An antibody Fv against the Trachymyrmex 52 kDa repressor of the inhibitor of the protein kinase

The target sequence, which may be a single domain of this protein: MSKGGFSCVMCKNISGRNAGIKFFRFPKDPEMSKLWLKSCNRMIDRTTEELYKNYRICSDHFNENMYLNDLKTRLLPAAIPNAT

The starting Fv: VH: EVQLVESGGGLVQPGGSLRLSCAASGFTFSNFFMNWVRQAPGKGLEWVGEIRNKLFSYTTHYAESVKGRFTISRDDSKNSLYLQMNSLKTEDTAVYYCARAPYPVPPSSTPYYYEDPWGQGTTVTVSS VL: DIVMTQTPLSLSVTPGQPASISCKSSQSLDEDYNSPYLNWVLQKPGQSPQRLIYEVSIRDSGVPDRFSGSGSGTDFTLKISRVEAEDVGVYYCMQSGERLTFGQGTKLEIK

Predicted structure:
């Protein structure tokens, strides 16, 4: 069903393998993107645009209070993932 | 109840300076980005700039029309937002509104719904 | 930066008739589970702006149910099912997912 897959930068979760796990793009905002990158505890030498286009962090890395809805499909605009 | 009260507007000559203040109450001020928005007479709403909170190092961003002339600052201990306006031009004539960002900055979580975070405005008139 | 374009810029409506205002963004606001932070704001004559709708379709407290918002991606709509005299003012769409940006405004008047 899902044609292409993407993986979470912060863990081994892969899209389409667990219906309860959602995947979020890195933000377009450079300051926010840097904070997401800091949470990854990895060296990822990519531009903000490349991070937005190609990288995702899954719902397991966000607290319940960072979501706008119970289905965990909508983050607050300034949500920052927790470090693993 | 959320309140934002602007003050400091007035009449000033072109090239002059003016400092606006916004007193906030009824919410945790330090959990929000803050904005200045203005409205020239008979015109639409125009974003002036923002200041982010401590988690984002209080960075500021400005509309091109005011960049280099206006400076936004905040004092979280006083629940106050400021706009320093220098080198004022007649086209800066407007009602200036203090506006809270609609959503809080996590992890300082708040319930998912939000109140309308606009002040009443303060009028700045730049004329000879 | 995201540009918000409203149409029409002016509406004249007979009381009791419906009204519809369109807002188009220069970039999609709802890609890959990101929430569309699209708001509708009303400024009544002589008053400060007040938010009517947030997250595309959720009415703020006290907003009558004749106001409804819809849309996704780049295309969003505010509808008023039956315009009343108190609905006069200027309607703005606003995105708040990043720097605040506003449409040009749509002035609603009663015929």
């Amino acid at each position: 069903m899902s044609k292409g897959g993407f993986s979470c930068v912060m863990c081994k979760n892969i899209s389409g393998r667990n219906a309860g796990i959602k995947f979020f793009r890195f933000p377009k905002d450079p300051e926010m993107s840097k904070l997401w990158l800091k949470s990854c505890n990895r060296m990822i030498d990519r531009t903000t645009e490349e991070l937005y286009k190609n990288y995702r962090i899954c719902s397991d890395h966000f607290n319940e209070n960072m979501y706008l809805n119970d289905l965990k499909t909508r983050l607050l605009p300034a949500a920052i993932p927790n470090a693993t | 109840e959320v309140q934002l009260v602007e003050s400091g507007g007035g009449l000033v000559q072109p090239g002059g300076s003016l400092r606006l203040s916004c007193a906030a109450s009824g919410f945790t001020f330090s959990n929000f980005f803050m904005n200045w928005v203005r409205q020239a007479p008979g015109k639409g709403l125009e974003w002036v700039g923002e200041i982010r909170n401590k988690l984002f190092s209080y960075t500021t961003h400005y509309a091109e029309s005011v960049k280099g002339r206006f400076t936004i600052s905040r004092d979280d201990s006083k629940n106050s937002l400021y706009l320093q306006m220098n080198s004022l031009k007649t086209e800066d004539t407007a009602v200036y509104y203090c506006a809270r960002a609609p959503y809080p900055v996590p992890p300082s979580s708040t319930p998912y719904y939000y109140e309308d975070p606009w002040g009443q405005g303060t009028t700045v008139t730049v004329s000879s | 930066d995201i540009v918000m374009t409203q149409t029409p810029l002016s509406l004249s409506v007979t009381p009791g008739q419906p009204a519809s205002i369109s807002c188009k963004s220069s970039q999609s606001l709802d890609e890959d589970y990101n929430s569309p932070y699209l708001n509708w704001v009303l400024q009544k004559p002589g008053q400060s702006p007040q938010r009517l709708i947030y997250e595309v379709s959720i009415r703020d407290s006290g907003v009558p149910d004749r106001f409804s918002g819809s849309g996704s991606g780049t295309d969003f709509t505010l509808k008023i099912s039956r315009v009343e005299a108190e609905d006069v003012g200027v309607y703005y769409c606003m995105q708040s997912g990043e720097r605040l940006t506003f449409g040009q405004g749509t002035k609603l008047e009663i015929k």

Numbering runs sequentially along each chain and follows no antibody scheme. Binder residues are marked VH or VL, and unmarked residues are the target's. All structures here are predicted, and every change in binding is a computational model's assessment of them, not a measurement.

The site has a hydrophobic middle and charged edges. In CDR-H2, VH Phe56 lies against Met32, Leu35, Ala78 and Ile80. Beside it, VH Arg52 forms salt bridges with Asp29 and Glu31, and VH Thr59 and framework VH His61 hydrogen-bond to Glu31. CDR-H3 covers Met66, Leu68 and the loop from Leu76 to Ala79, with VL Tyr37 alongside. The target's basic residues meet VL carboxylates: Arg25 and Arg56 pair with VL Asp32, and Arg74 with VL Glu55. Each variant is made from the best design so far, called the parent sequence.

The first variant combines VH V105W, VH P107H and VL Y33L, and predicted binding is far weaker. In the parent, VH Val105 rests on Ala78, VH Pro107 makes a backbone hydrogen bond to Asn65, and VL Tyr33 grazes Phe23, Thr73 and Arg74. The variant cannot be placed reliably on the target. Larger side chains may crowd CDR-H3, but no single substitution can be blamed.

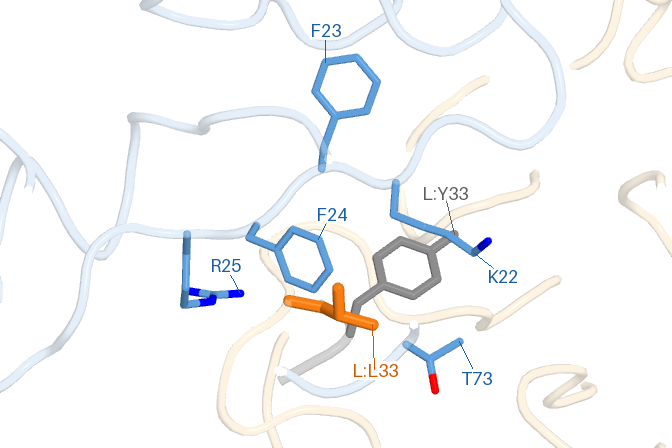
VL Y33L near target Phe23, Phe24, Arg25 and Thr73, with the old side chain gray, the new one orange and target residues blue. Each close-up shows one of several predicted models, with close polar atoms joined by dashes; the text goes by what most predictions agree on, which may be fewer bonds.

VH Y112R, in CDR-H3, is predicted to improve binding and is carried forward. The tyrosine lies against Leu68, whereas the arginine has no consistent partner in this model. Losing a contact does not explain the gain, though it suggests the aromatic ring is dispensable here.

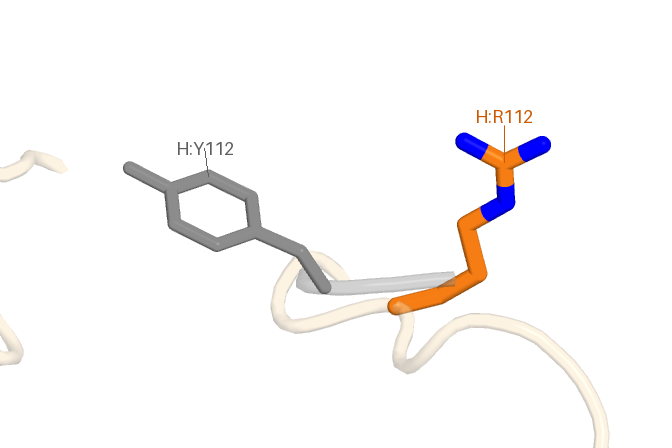
VH Y112R, with no target residue close enough to be drawn.

With VH R52S, the design ranks far lower than its new parent. The arginine pairs with Asp29 and Glu31, and the serine variant has no dependable binding mode. Serine is short and neutral, so it probably leaves those carboxylates at the interface without a countercharge.

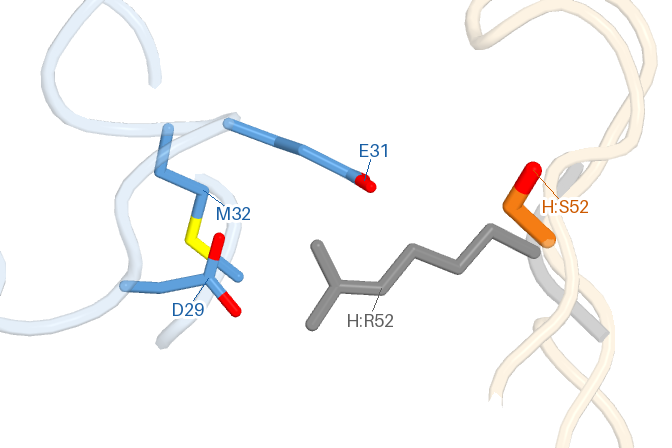
VH R52S with target Asp29, Glu31 and Met32.

VH F33Y adds a hydroxyl in CDR-H1 and is predicted to impair binding severely. The phenylalanine sits against Met32, while the tyrosine's contacts are uncertain because the complex is poorly defined. A plausible reading is that this nonpolar spot offers the hydroxyl neither room nor a hydrogen-bond partner.

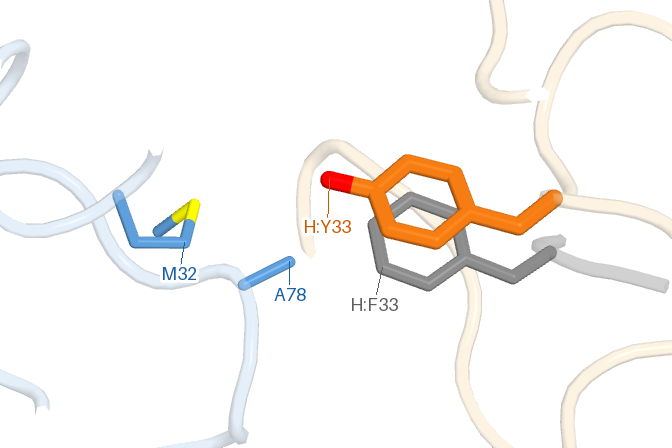
VH F33Y beside target Met32 and Ala78.

Next, VH Y103I comes out far behind in the prediction. This CDR-H3 tyrosine spreads across Leu68, Leu76 and Pro77, and no trustworthy complex emerges with isoleucine. Hydrophobicity alone seems insufficient, perhaps because a shorter, branched side chain cannot cover the same surface as a flat ring.

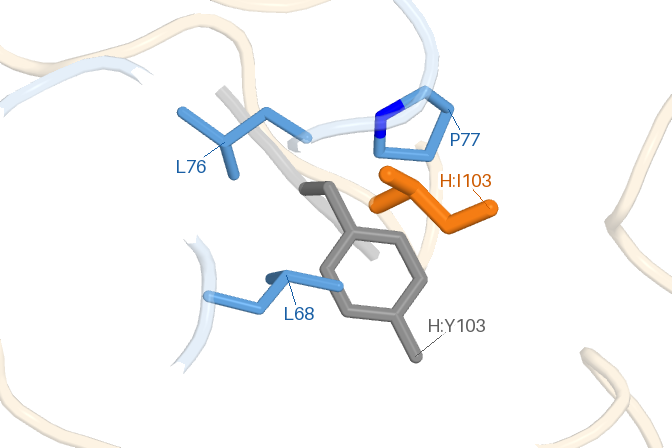
VH Y103I with target Leu68, Leu76 and Pro77.

Predicted binding is much weaker with VH P106N. The proline nestles among Met66, Leu76, Ala78 and Ala79, and the model cannot settle where the variant sits. Proline supplies nonpolar surface and restrains the backbone, and in this parent the loop may depend on either property.

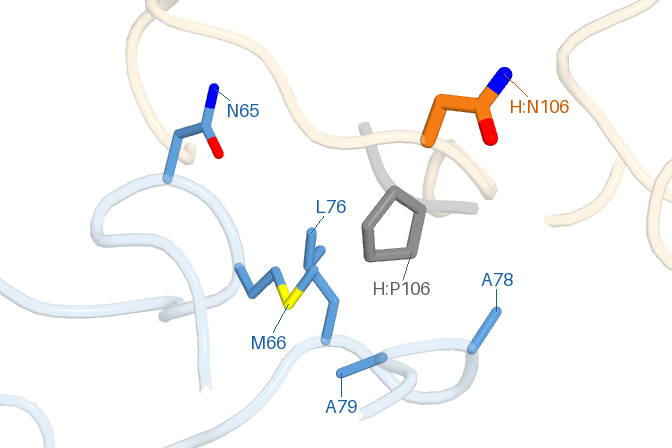
VH P106N among target Asn65, Met66, Leu76, Ala78 and Ala79.

Together, VH T59K, VL N34D and VL S35W are predicted to diminish binding sharply. Beforehand, VH Thr59 hydrogen-bonds to Glu31, VL Ser35 brushes Arg74, and VL Asn34 has no regular partner. The new interface is too uncertain to read. Losing the threonine's hydrogen bond or forcing in a tryptophan could each be costly, but their effects cannot be separated.

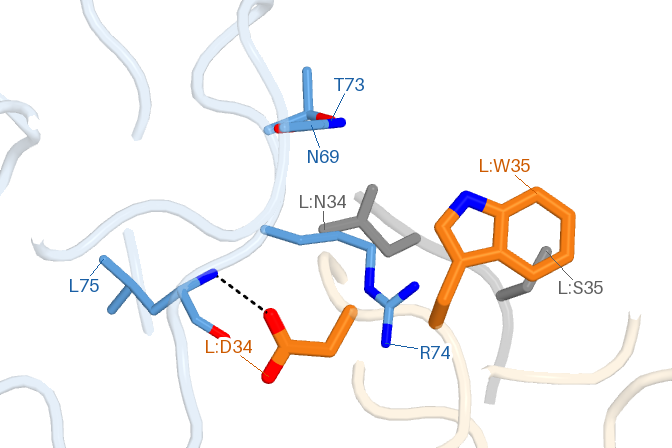
VL S35W and VL N34D near target Asn69, Thr73, Arg74 and Leu75.

VH N31D, in CDR-H1, ranks higher and joins VH Y112R in the parent sequence. Neither asparagine nor aspartate holds a steady contact with the target, so direct interactions do not account for the result. The substitution adds negative charge with little change in shape, which might act through longer-range electrostatics or loop conformation.

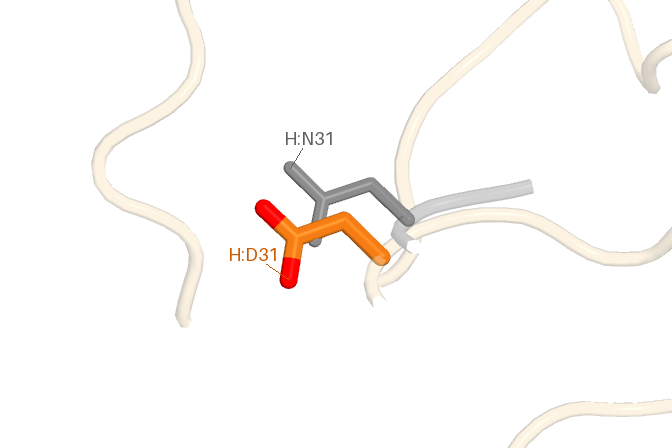
VH N31D, with no target residue near enough to be shown.

VL S35R is predicted to weaken binding greatly. In the current parent, this CDR-L1 serine lies against Arg74 and hydrogen-bonds to it. The variant has no reliable placement, which would fit a long, positive side chain crowding and repelling the target's arginine.

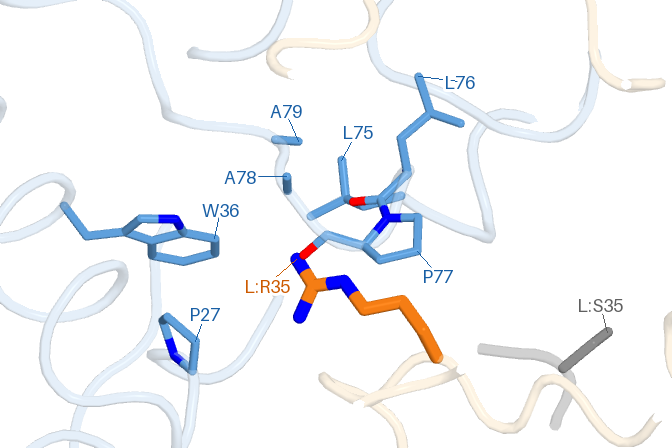
VL S35R with target Pro27, Trp36 and the loop from Leu75 to Ala79.

One position earlier, VL N34R comes out behind in the prediction. The asparagine only skims Arg74 and Leu75, whereas the arginine reaches Pro27. Elsewhere, VH Phe33 loses its packing against Met32, so in this background the new contact may not repay the disturbance to the rest of the interface.

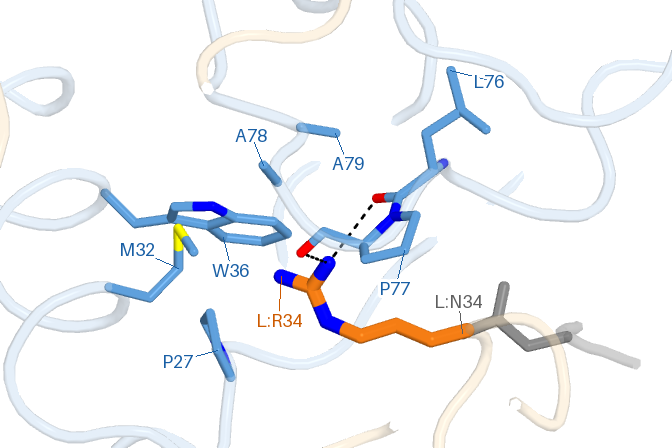
VL N34R with target Pro27, Met32, Trp36 and Pro77.

A variant carrying VH P106G, VL Y37F and VL V56I ranks far lower, and its docking is unresolved. Glycine removes the proline ring from the patch around Met66 and Leu76. VL Tyr37 contacts Leu68 and Pro77 and hydrogen-bonds to the Leu75 backbone, and phenylalanine has no hydroxyl for such a bond. VL Val56 has no stable contact. The first two substitutions are the likelier causes, though neither is isolated.

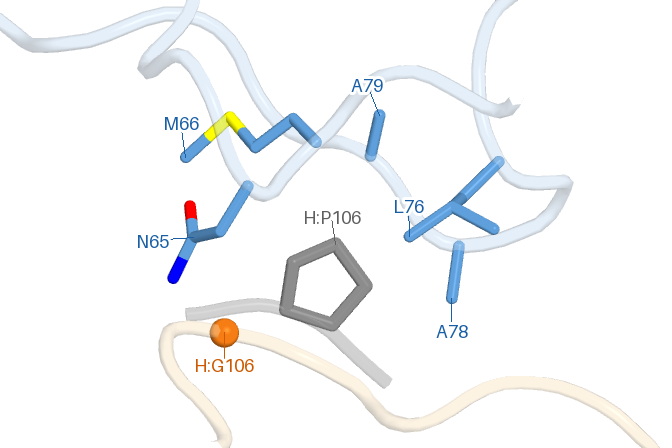
VH P106G with target Asn65, Met66, Leu76, Ala78 and Ala79.

VL Y33Q leaves predicted binding about the same, so the parent sequence stands. Here the tyrosine leans on Phe24. Glutamine keeps that contact, adds packing against Arg25 and hydrogen-bonds to the Arg25 backbone. An exposed hydrogen bond often just replaces one made to water, which may be why it brings no clear benefit.

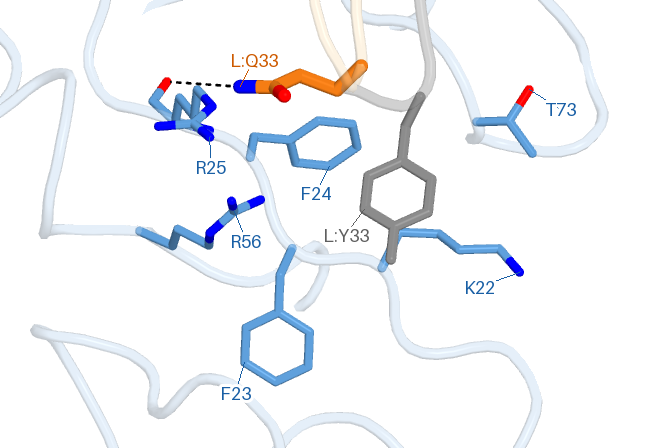
VL Y33Q near target Phe23, Phe24, Arg25 and Arg56.

With VH F33W, predicted binding falls steeply. The phenylalanine touches Met32 and Ala78 in this parent, and the tryptophan variant yields no convincing complex. Since tyrosine also fares badly, the simplest inference is a snug space that accepts a phenyl ring and little more.

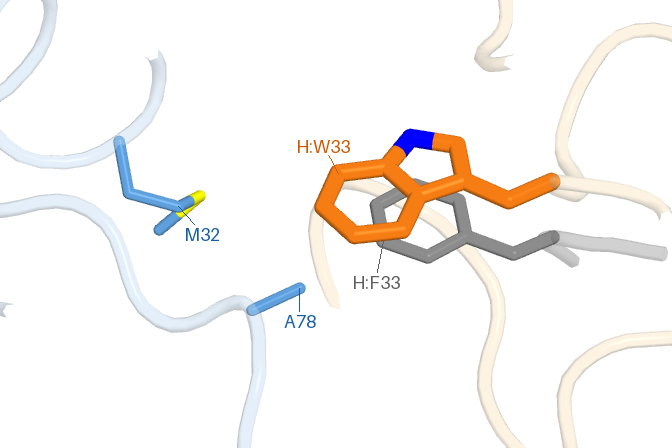
VH F33W beside target Met32 and Ala78.

VH F56V is predicted to impair binding substantially. Phenylalanine spans Met32 and Leu35 on a helix and Ala78 and Ile80 on a loop, while valine reaches only Glu31 and Leu35. VH Leu55 picks up Ile80, but VH Phe33 loses Met32 and VH Arg52 no longer packs against Glu31. The large ring appears both to bridge the patch and to keep its neighbours seated.

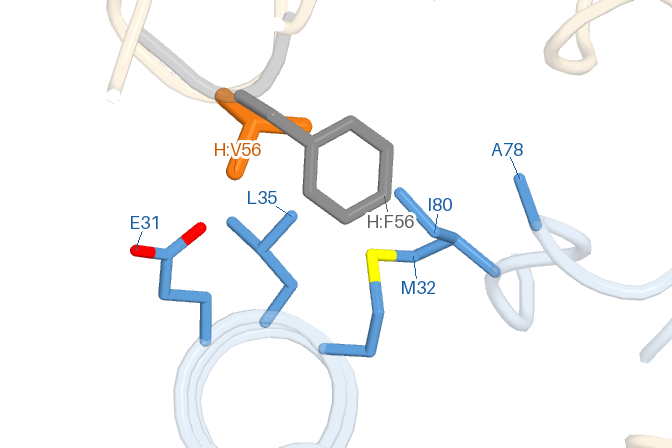
VH F56V with target Glu31, Met32, Leu35, Ala78 and Ile80.

VL Y33D ranks about level with the parent sequence and is not kept. The tyrosine's contact with Phe24 disappears, and aspartate finds no lasting replacement. Taken with the glutamine result, this suggests that the position contributes little in this parent.

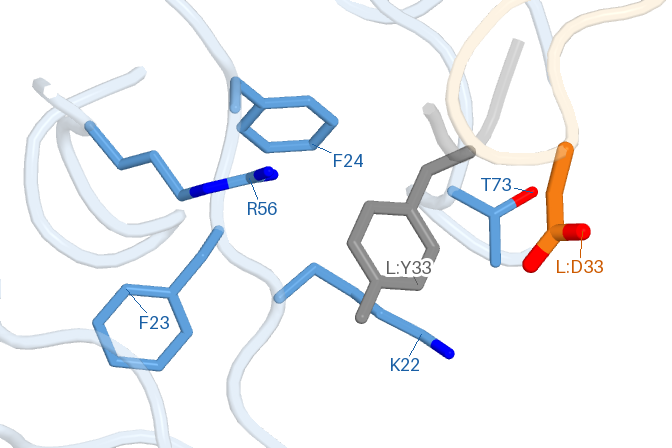
VL Y33D near target Lys22, Phe23, Phe24 and Arg56.

Combining VH P106N, VL Y33Q and VL N34R is predicted to boost binding, and all three enter the parent sequence. VH Asn106 keeps Met66, gives up Leu76, Ala78 and Ala79, and now lies against Ile80 and hydrogen-bonds to its backbone. VL Gln33 has only glancing contacts, including with Phe24 where the tyrosine packed, and VL Arg34 just brushes Arg74. Elsewhere, VH Leu55 gains Ile80, VH Phe56 gains Glu31, and VH Pro107 makes a backbone hydrogen bond to Asn65. VH Phe33 loses Met32, and VH Arg112 loses a contact with Leu68 that it had acquired in the parent.

Taken singly, VH P106N ranks far lower (in an earlier parent), VL N34R lower and VL Y33Q level, so the effects do not simply add. A small reseating of the Fv may let the asparagine reach Ile80, but the credit belongs to the combination.

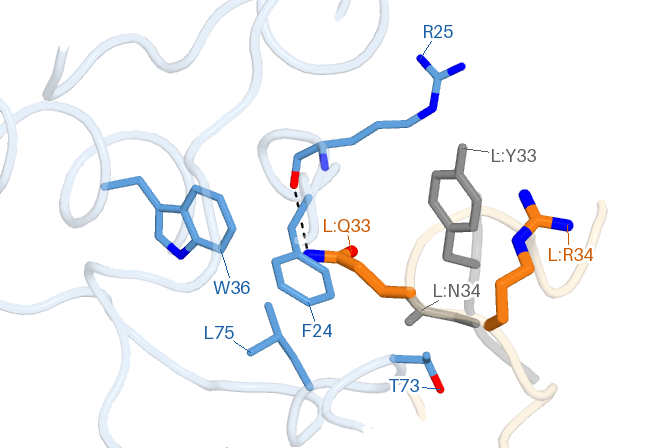
VL Y33Q and VL N34R with target Phe24, Arg25, Trp36, Thr73 and Leu75.

VH F56H with VL D30S and VL D32G comes out far behind in the prediction. In the parent, VH Phe56 covers the patch around Met32 and Ile80, VL Asp32 forms salt bridges with Arg25 and Arg56, and VL Asp30 has no steady partner. The variant's contacts cannot be assigned with confidence. Histidine is smaller and more polar than phenylalanine, and glycine cannot form a salt bridge, so separate anchors may be weakened at once.

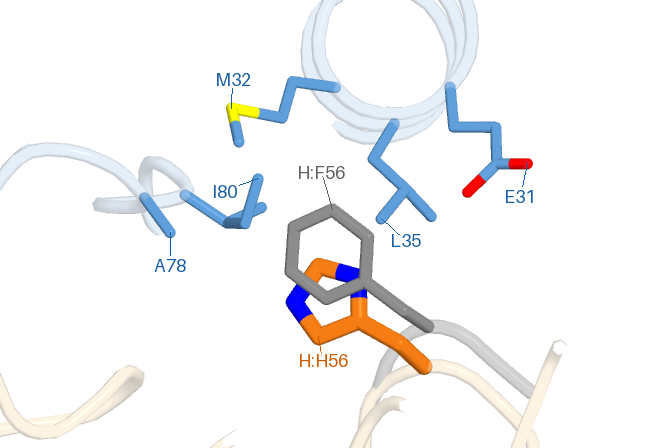
VH F56H with target Glu31, Met32, Leu35, Ala78 and Ile80.

The best design overall carries VH N31D, P106N and Y112R with VL Y33Q and N34R. Its predicted binding is far stronger than that of the starting Fv, and its interface is modelled with confidence.

Its sequence: VH: EVQLVESGGGLVQPGGSLRLSCAASGFTFSDFFMNWVRQAPGKGLEWVGEIRNKLFSYTTHYAESVKGRFTISRDDSKNSLYLQMNSLKTEDTAVYYCARAPYPVNPSSTPRYYEDPWGQGTTVTVSS VL: DIVMTQTPLSLSVTPGQPASISCKSSQSLDEDQRSPYLNWVLQKPGQSPQRLIYEVSIRDSGVPDRFSGSGSGTDFTLKISRVEAEDVGVYYCMQSGERLTFGQGTKLEIK

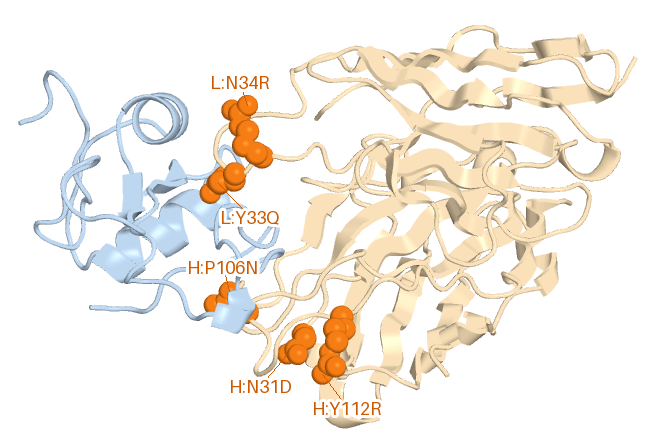
The whole final complex, with the target pale blue, the binder pale orange and side chains that differ from the start as orange spheres.

For this target, the predictions favor well-fitted aromatic rings over the hydrophobic middle: VH Phe56 across Met32, Leu35, Ala78 and Ile80, VH Phe33 by Ala78, and VH Tyr103 on Leu68, Leu76 and Pro77. Around them they favor complementary charge, most clearly VH Arg52 against Asp29 and Glu31. The best model also retains VL Tyr37 on the Leu75 backbone, VL Asp32 against Arg25 and Arg56, VL Glu55 against Arg74, and VH Thr59 and VH His61 on Glu31, although none of these is tested alone.

The predictions disfavor enlarging VH Phe33, trading the rings at VH 56 or VH 103 for branched aliphatic side chains, and putting a bulky cation at VL 35 beside Arg74. VL 33 tolerates polar replacements, and aspartate at VH 31 and arginine at VH 112 are preferred for reasons the contacts do not reveal. Asparagine at VH 106 and arginine at VL 34 are favored only in the combination that includes VL Gln33, so those three are best carried together.